User: A glutamate juts from a helix of the target, a TerB family tellurite resistance protein from Maribacter, right beside an oily patch of isoleucine and leucine. How does this 74-residue minibinder meet such a surface?

Target: MKLDWVESCLFLMIASAEATDHYLDALEIDAIIEKTNSLVLNYGKKEKLTTSETIQKKFNKMINWYNTIGDEAPQGKMDTKIANEVQKAINYLKNQPFFNRNFAQSLIADLVDIAEADGEVIETEKKSINEIARLWGVEEIF

Starting binder: SRIEELKEEFEELKEELKEAEDEEDKRYVILRIFFLMRLIIAGSSRGGRRPGFRDLSPEIRALVEFGYSIIYSL

Modelled complex:
């Protein structure tokens, strides 16, 4: 499936939330949609603004796709497929014409907020966020 | 078994890391290793509780330690 940049941001946030504790409640969903809306306002085309309704539809599409990856590859292969799709999204976003230091820092901050939502960030979470920061050429948070 | 399948996936990632041509390719493989470890740890949690190291089964701890060994042995 080919994702646009808004869908790639949503997928990263969904995958990061699921990789924290396998639990995505209504507050986390609202936060992901709000964070995405902020990214669209700051980096989207002004004359063709994405509505909140469109972001909610893209969220639903991405949560369904995340769950479909799990159906294709039971057990260990599912987790490997998700990790591969995370890498694809990170690389895709890096190559977008609007990609810059401010965009990368904003999205890293969003991923940190997601990791912190239910307590202290564990070592594997810190390491993965630091690797994303390194790939995007911004300062490591941890 | 699931544990054996995951161990095979880490072995494949270890080979990919060895074969990576430049530093950026290595960073992407390392990212996938860390994210796989995150997913494995998250799969040990139920009801939204973040698992601590002692909450992991010995088999899951060994897989996570294997992931670390791949990253830091190079």
């Amino acid at each position: 499936m080919k994702l646009d940049w808004v869908e790639s941001c949503l997928f990263l946030m969904i995958a990061s939330a699921e990789a924290t504790d396998h639990y995505l409640d209504a507050l986390e969903i609202d936060a992901i949609i709000e964070k995405t809306n902020s990214l669209v306002l700051n980096y989207g085309k002004k004359e063709k603004l994405t509505t909140s309704e469109t972001i909610q539809k893209k969220f639903n599409k991405m949560i369904n796709w995340y769950n479909t990856i799990g159906d294709e590859a039971p057990q260990g292969k599912m987790d490997t497929k998700i990790a591969n799709e995370v890498q694809k999204a990170i690389n895709y976003l890096k190559n977008q014409p609007f990609f810059n230091r401010n965009f990368a820092q904003s999205l890293i901050a969003d991923l940190v907020d997601i990791a912190e939502a239910d307590g202290e960030v564990i070592e594997t979470e810190k390491k993965s966020i630091n690797e994303i920061a390194r790939l995007w050429g911004v300062e490591e948070i941890f | 078994s699931r544990i054996e399948e995951l161990k095979e996936e880490f072995e494949e990632l270890k080979e990919e890391l060895k074969e990576a041509e430049d530093e950026e390719d290595k960073r992407y493989v390392i990212l996938r290793i860390f994210f796989l470890m995150r997913l494995i740890i998250a799969g040990s949690s139920r009801g939204g509780r973040r698992p601590g190291f002692r909450d992991l089964s010995p088999e899951i701890r060994a897989l996570v330690e294997f992931g670390y060994s791949i990253i830091y042995s190079l």

Advisor: It lays its second helix across the site, surrounding that glutamate, the target's Glu131, with its own Arg27, Ile30, Leu31 and Phe34. Its first helix and the loop after the second make further contacts. All structures and binding effects here are predictions from computer-built interfaces, not measurements. The starting design is the baseline until a mutant surpasses it.

User: What does alanine in place of Arg49, in the binder's loop, do?

Advisor: Predicted binding is unchanged. The arginine only grazes the target's Asp21, so there seems little to lose, and alanine makes no lasting contact. The baseline stays.

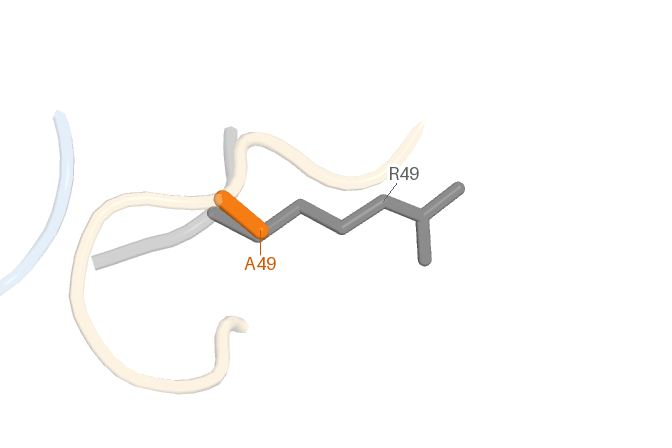
Alanine in place of Arg49, with no target residue near enough to draw; close-ups show old side chains gray, new ones orange and target residues blue. Only one of the repeated predictions is pictured each time, with dashes for its possible hydrogen bonds; the text goes by what most predictions agree on, which may be fewer bonds.

User: And alanine in place of Arg50, next door?

Advisor: This is predicted to be harmless, though it is not carried forward. Arginine forms salt bridges with the target's Asp118 and Glu125, hydrogen bonds to nearby backbone, and rests on Thr20 and Ile122. Alanine gives all that up, merely brushing Thr20 and Asp21. Exposed polar contacts may gain little over contacts with water.

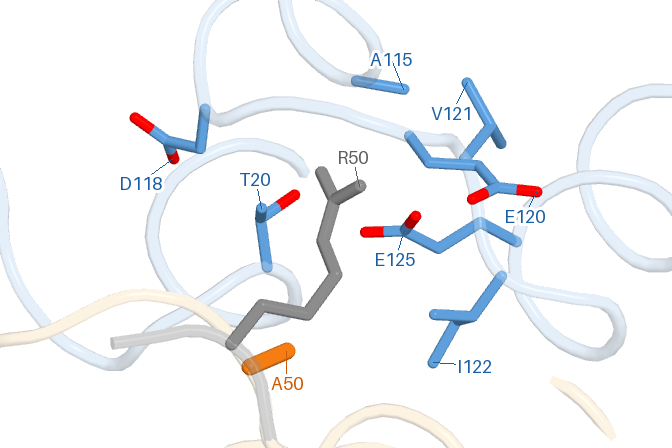
Alanine in place of Arg50, with target residues including Asp118, Ile122 and Glu125.

User: How about threonine in place of Ala42, on the second helix?

Advisor: The mutant is a far poorer predicted binder and is dropped. Alanine sits against the target's Ala19, whereas threonine meets Glu18. Its branched side chain may crowd a close fit, and it is also less suited to a helix.

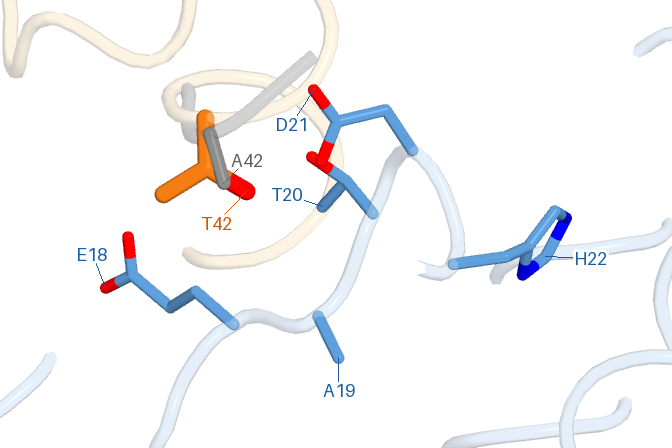
Threonine in place of Ala42, near the target's Glu18 and Ala19.

User: What about asparagine in place of Leu31, on the same helix?

Advisor: Predicted binding is greatly reduced, and the baseline stands. Leucine nestles among the target's Ile90, Glu131, Ile132 and Leu135, a mostly oily surface that a polar amide would probably cover poorly. The mutant has no reliable modelled placement, so its contacts are unknown.

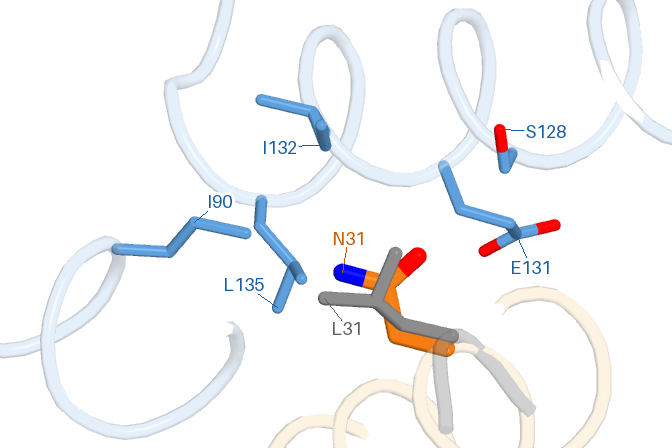
Asparagine in place of Leu31, laid onto the baseline's pose near the target's Ile90, Ile132 and Leu135.

User: Back in the loop, what does glutamine in place of Arg50 do?

Advisor: It is predicted to be very harmful and is discarded. Glutamine loses the salt bridges and backbone hydrogen bonds, only skimming the target's Thr20, Asp118, Glu120, Ile122 and Glu125. Yet alanine loses the same bonds at no predicted cost, so the contacts do not explain this result.

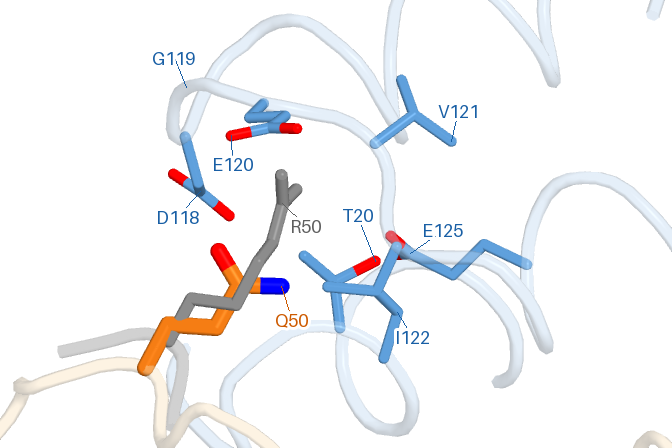
Glutamine in place of Arg50, near the target's Asp118, Glu120 and Glu125.

User: What happens with tyrosine in place of Phe34, midway along the second helix?

Advisor: This mutant is a better predicted binder and becomes the baseline. Both rings lie against the target's Lys127, Ser128 and Glu131, and the added hydroxyl plausibly suits those polar neighbors. The binder's Tyr72 also gains a hydrogen bond to Lys127, though its contribution is uncertain.

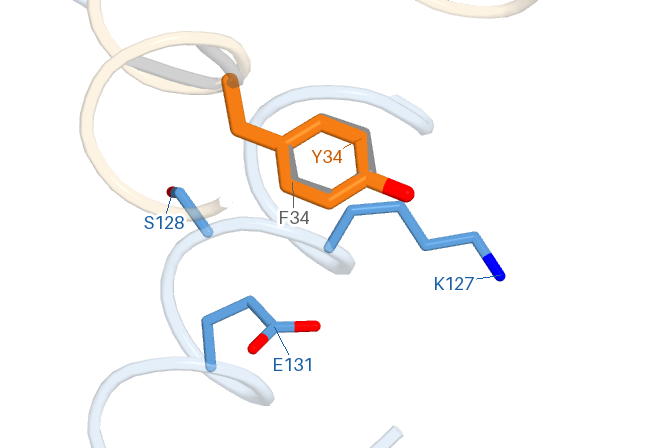
Tyrosine in place of Phe34, beside the target's Lys127, Ser128 and Glu131.

User: With Tyr34 kept, what about glutamine in place of Arg2, on the first helix?

Advisor: Predicted binding holds level, so the baseline keeps its arginine. A salt bridge to the target's Asp79 gives way to a faint touch on Gly76, suggesting that this charge pair adds little.

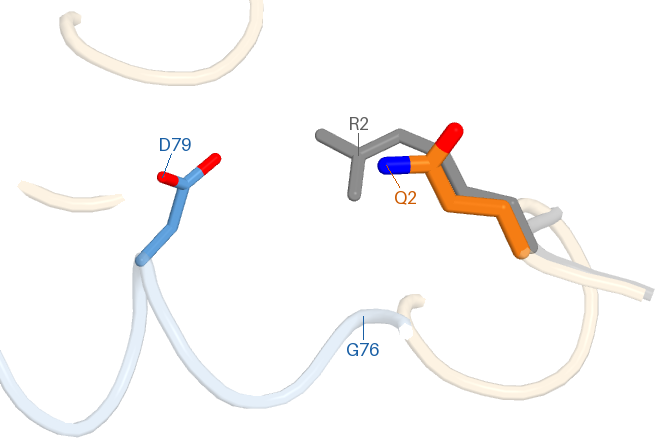
Glutamine in place of Arg2, near the target's Gly76 and Asp79.

User: And phenylalanine in place of Arg38, on the second helix?

Advisor: The mutant is predicted to bind more tightly and takes over as the baseline. Arginine hydrogen bonds to the target's Thr20, Ser128 and the backbone of Ser16, while touching Ala19, Thr124 and Glu125. Phenylalanine instead lies against Glu18, Ile122, Thr124 and Glu125, with a backbone hydrogen bond to Thr124. A ring may fill this space without the cost of stripping water from a charge.

The neighbors adjust too. The binder's Phe35 gains a backbone hydrogen bond to the target's Ser128, and Ala42 meets the target's Glu18. Meanwhile the binder's Phe35 and Leu39 leave the target's Ala19, and its Leu31 leaves Ile90.

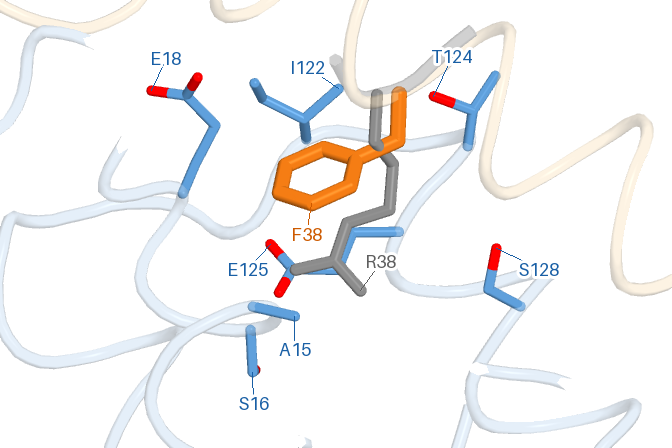
Phenylalanine in place of Arg38, among target residues including Glu18, Ile122, Thr124 and Glu125.

User: Starting from Tyr34 and Phe38, how does serine in place of Phe35 fare?

Advisor: It is predicted to bind far more weakly and is set aside. Phenylalanine spans the target's Ala15, Ala83 and Val86, while serine reaches only Ala83, probably leaving a hydrophobic hollow unfilled. The backbone hydrogen bonds from binder positions 35 and 38 also disappear.

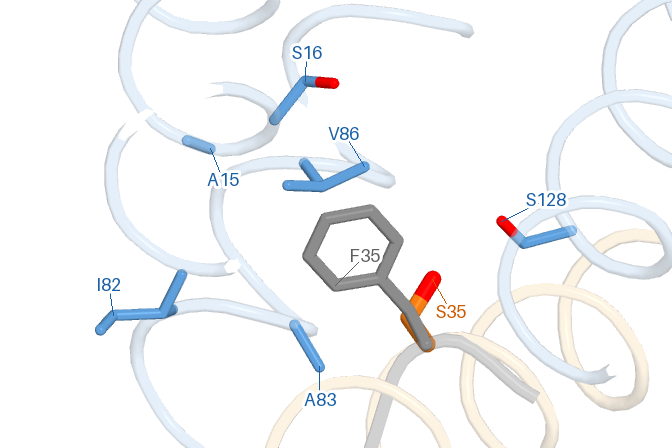
Serine in place of Phe35, near the target's Ala15, Ala83 and Val86.

User: What about arginine in place of Gly43, late in the second helix?

Advisor: The replacement is predicted to be neutral and is not kept. Glycine hardly reaches the target's Glu18, while arginine forms salt bridges with Glu18 and Asp79. The cost of immobilizing a long, well-hydrated side chain may cancel their benefit.

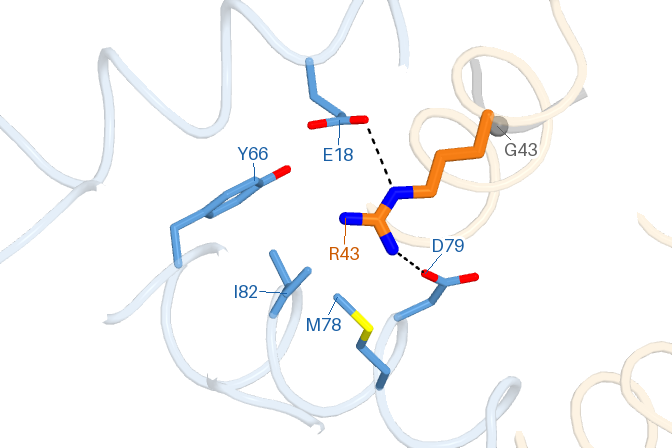
Arginine in place of Gly43, near the target's Glu18 and Asp79.

User: On the third helix, what does arginine in place of Tyr72 do?

Advisor: Predicted binding stays about the same, as does the baseline. In this design the tyrosine only brushes the target's Lys127, and arginine finds no steady partner, so the position appears peripheral.

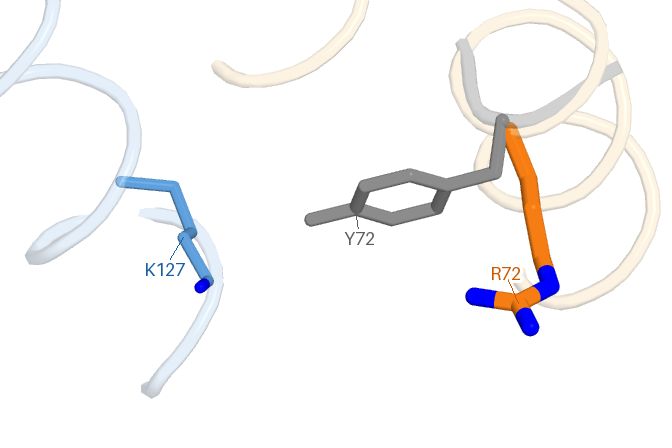
Arginine in place of Tyr72, with the target's Lys127.

User: And glutamine in place of Ile41, on the second helix?

Advisor: That is predicted to be harmless, but the baseline retains isoleucine. Both side chains touch the target's Ile122, and glutamine adds a hydrogen bond to Thr124. The binder's Phe38 loses its backbone bond to that threonine while Tyr34 gains one to the target's Ser128, so the exchanges may balance.

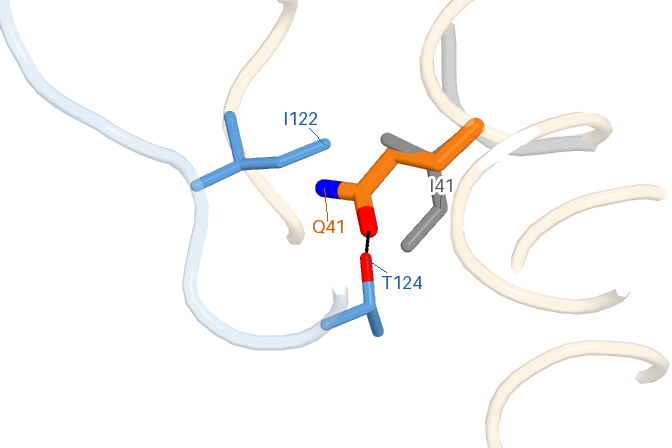
Glutamine in place of Ile41, beside the target's Ile122 and Thr124.

User: How about asparagine in place of Tyr28, early in that helix?

Advisor: The mutant is an equally good predicted binder and is not adopted. Tyrosine covers the target's Gln87, Ile90, Asn91 and Leu135 and hydrogen bonds to Asn91. Asparagine keeps only Gln87 and Leu135, so the ring's extra reach seems dispensable.

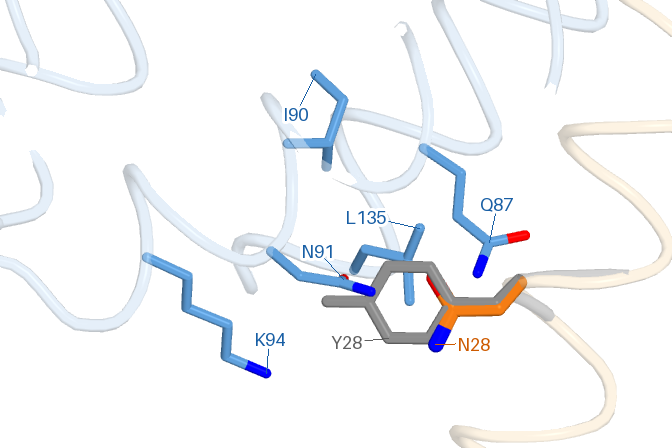
Asparagine in place of Tyr28, near the target's Gln87, Ile90, Asn91 and Leu135.

User: What comes of glutamine in place of Glu9, on the first helix?

Advisor: Predicted binding is unaffected, and glutamate stays. The salt bridge to the target's Lys77 goes, but the similarly shaped glutamine still rests on Lys77 and Thr80, which apparently suffices.

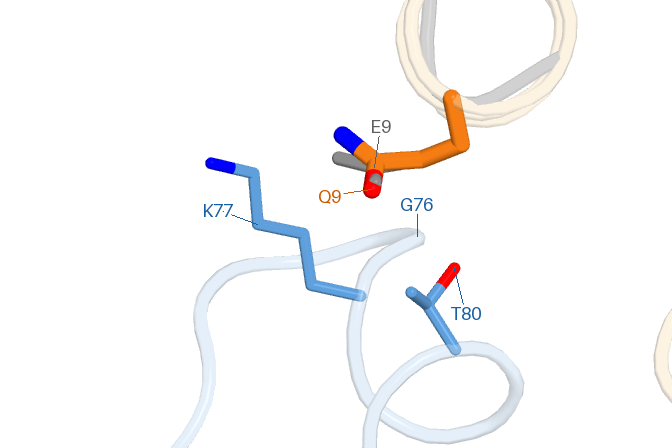
Glutamine in place of Glu9, beside the target's Lys77 and Thr80.

User: What about lysine in place of Tyr72?

Advisor: It is predicted to bind about as tightly as the baseline, which remains. Like arginine, lysine gives up the glancing contact with the target's Lys127 and makes no steady new one.

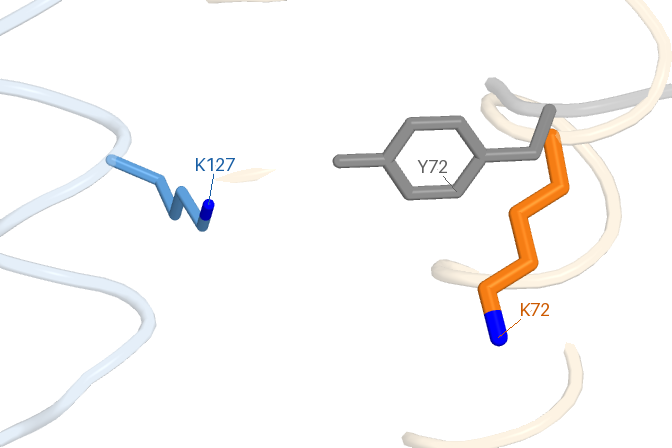
Lysine in place of Tyr72, with the target's Lys127.

User: And alanine in place of Arg2?

Advisor: Predicted binding is unchanged, so it is not carried forward. Arginine leans on the target's Gln75 and pairs with Asp79, while alanine just grazes Gln75 and Gly76. Taken with the glutamine mutant, this suggests that neither charge nor length is needed here.

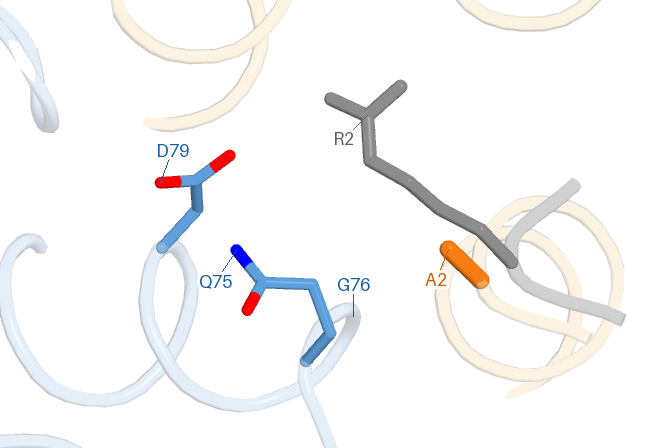
Alanine in place of Arg2, near the target's Gln75, Gly76 and Asp79.

User: What does glutamine in place of Arg32, on the second helix, do?

Advisor: This replacement is predicted to be neither helpful nor harmful, and the baseline holds. Glutamine keeps arginine's contact with the target's Ala83, Asn84 and Gln87 but loses the hydrogen bonds to the latter two. Nearby contacts reshuffle, and covering this surface may matter more than bonding to it.

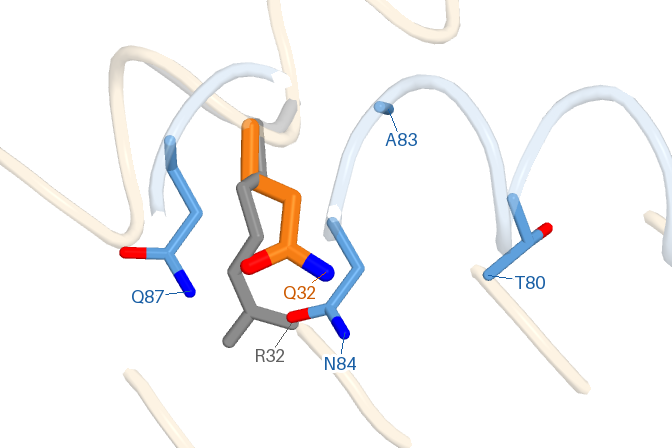
Glutamine in place of Arg32, near the target's Ala83, Asn84 and Gln87.

User: How does asparagine in place of Leu31 fare with Tyr34 and Phe38 present?

Advisor: It is again a far poorer predicted binder and is dropped. Leucine here contacts the target's Ser128, Glu131, Ile132 and Leu135. Asparagine hydrogen bonds to Ser128 and touches Glu131 but abandons Ile132 and Leu135, and the binder's Phe35 loses the target's Ala15. The new bond apparently cannot repay the lost hydrophobic packing.

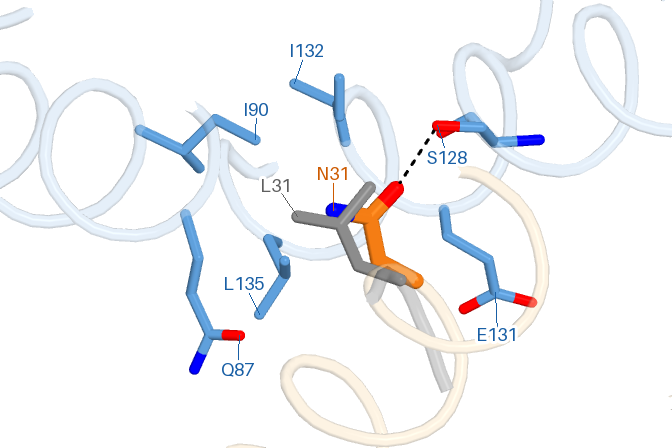
Asparagine in place of Leu31, near the target's Ser128, Glu131, Ile132 and Leu135.

User: Which design comes out best overall?

Advisor: The one with tyrosine in place of Phe34 and phenylalanine in place of Arg38. It is a far better predicted binder than the start, and its interface is modelled with confidence.

Final binder: SRIEELKEEFEELKEELKEAEDEEDKRYVILRIYFLMFLIIAGSSRGGRRPGFRDLSPEIRALVEFGYSIIYSL

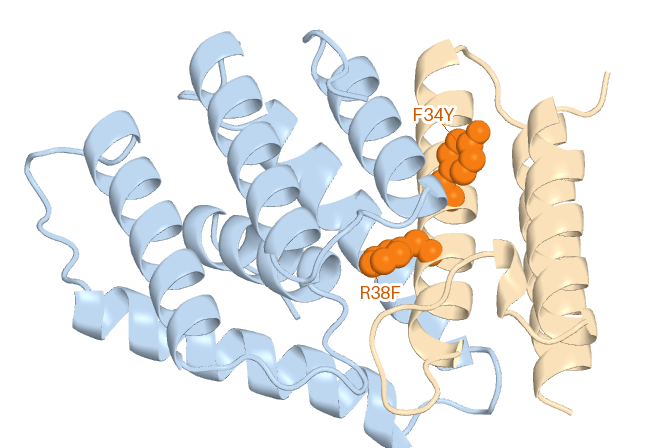
The whole final complex, with the target pale blue, the binder pale orange and the side chains that differ from the start as orange spheres.

User: So what does this target want from a binder?

Advisor: The predictions favor a helix with large hydrophobic side chains at its center: the binder's Leu31 against the target's Ile132 and Leu135, and its Phe35 over Ala15, Ala83 and Val86. At binder position 38 they prefer phenylalanine to arginine, beside the target's Ile122 and Thr124. At 34 they prefer tyrosine, a ring with a polar tip, beside the target's Lys127 and Glu131. Position 42 does better with a small alanine than with threonine.

Binder positions 2, 9, 28, 32, 41, 43, 49 and 72 tolerate the single replacements tried, and an extra salt bridge at 43 brings no predicted gain. What the predictions argue against is a small polar side chain at 31 or 35, threonine at 42, and glutamine at 50, where arginine and alanine both serve.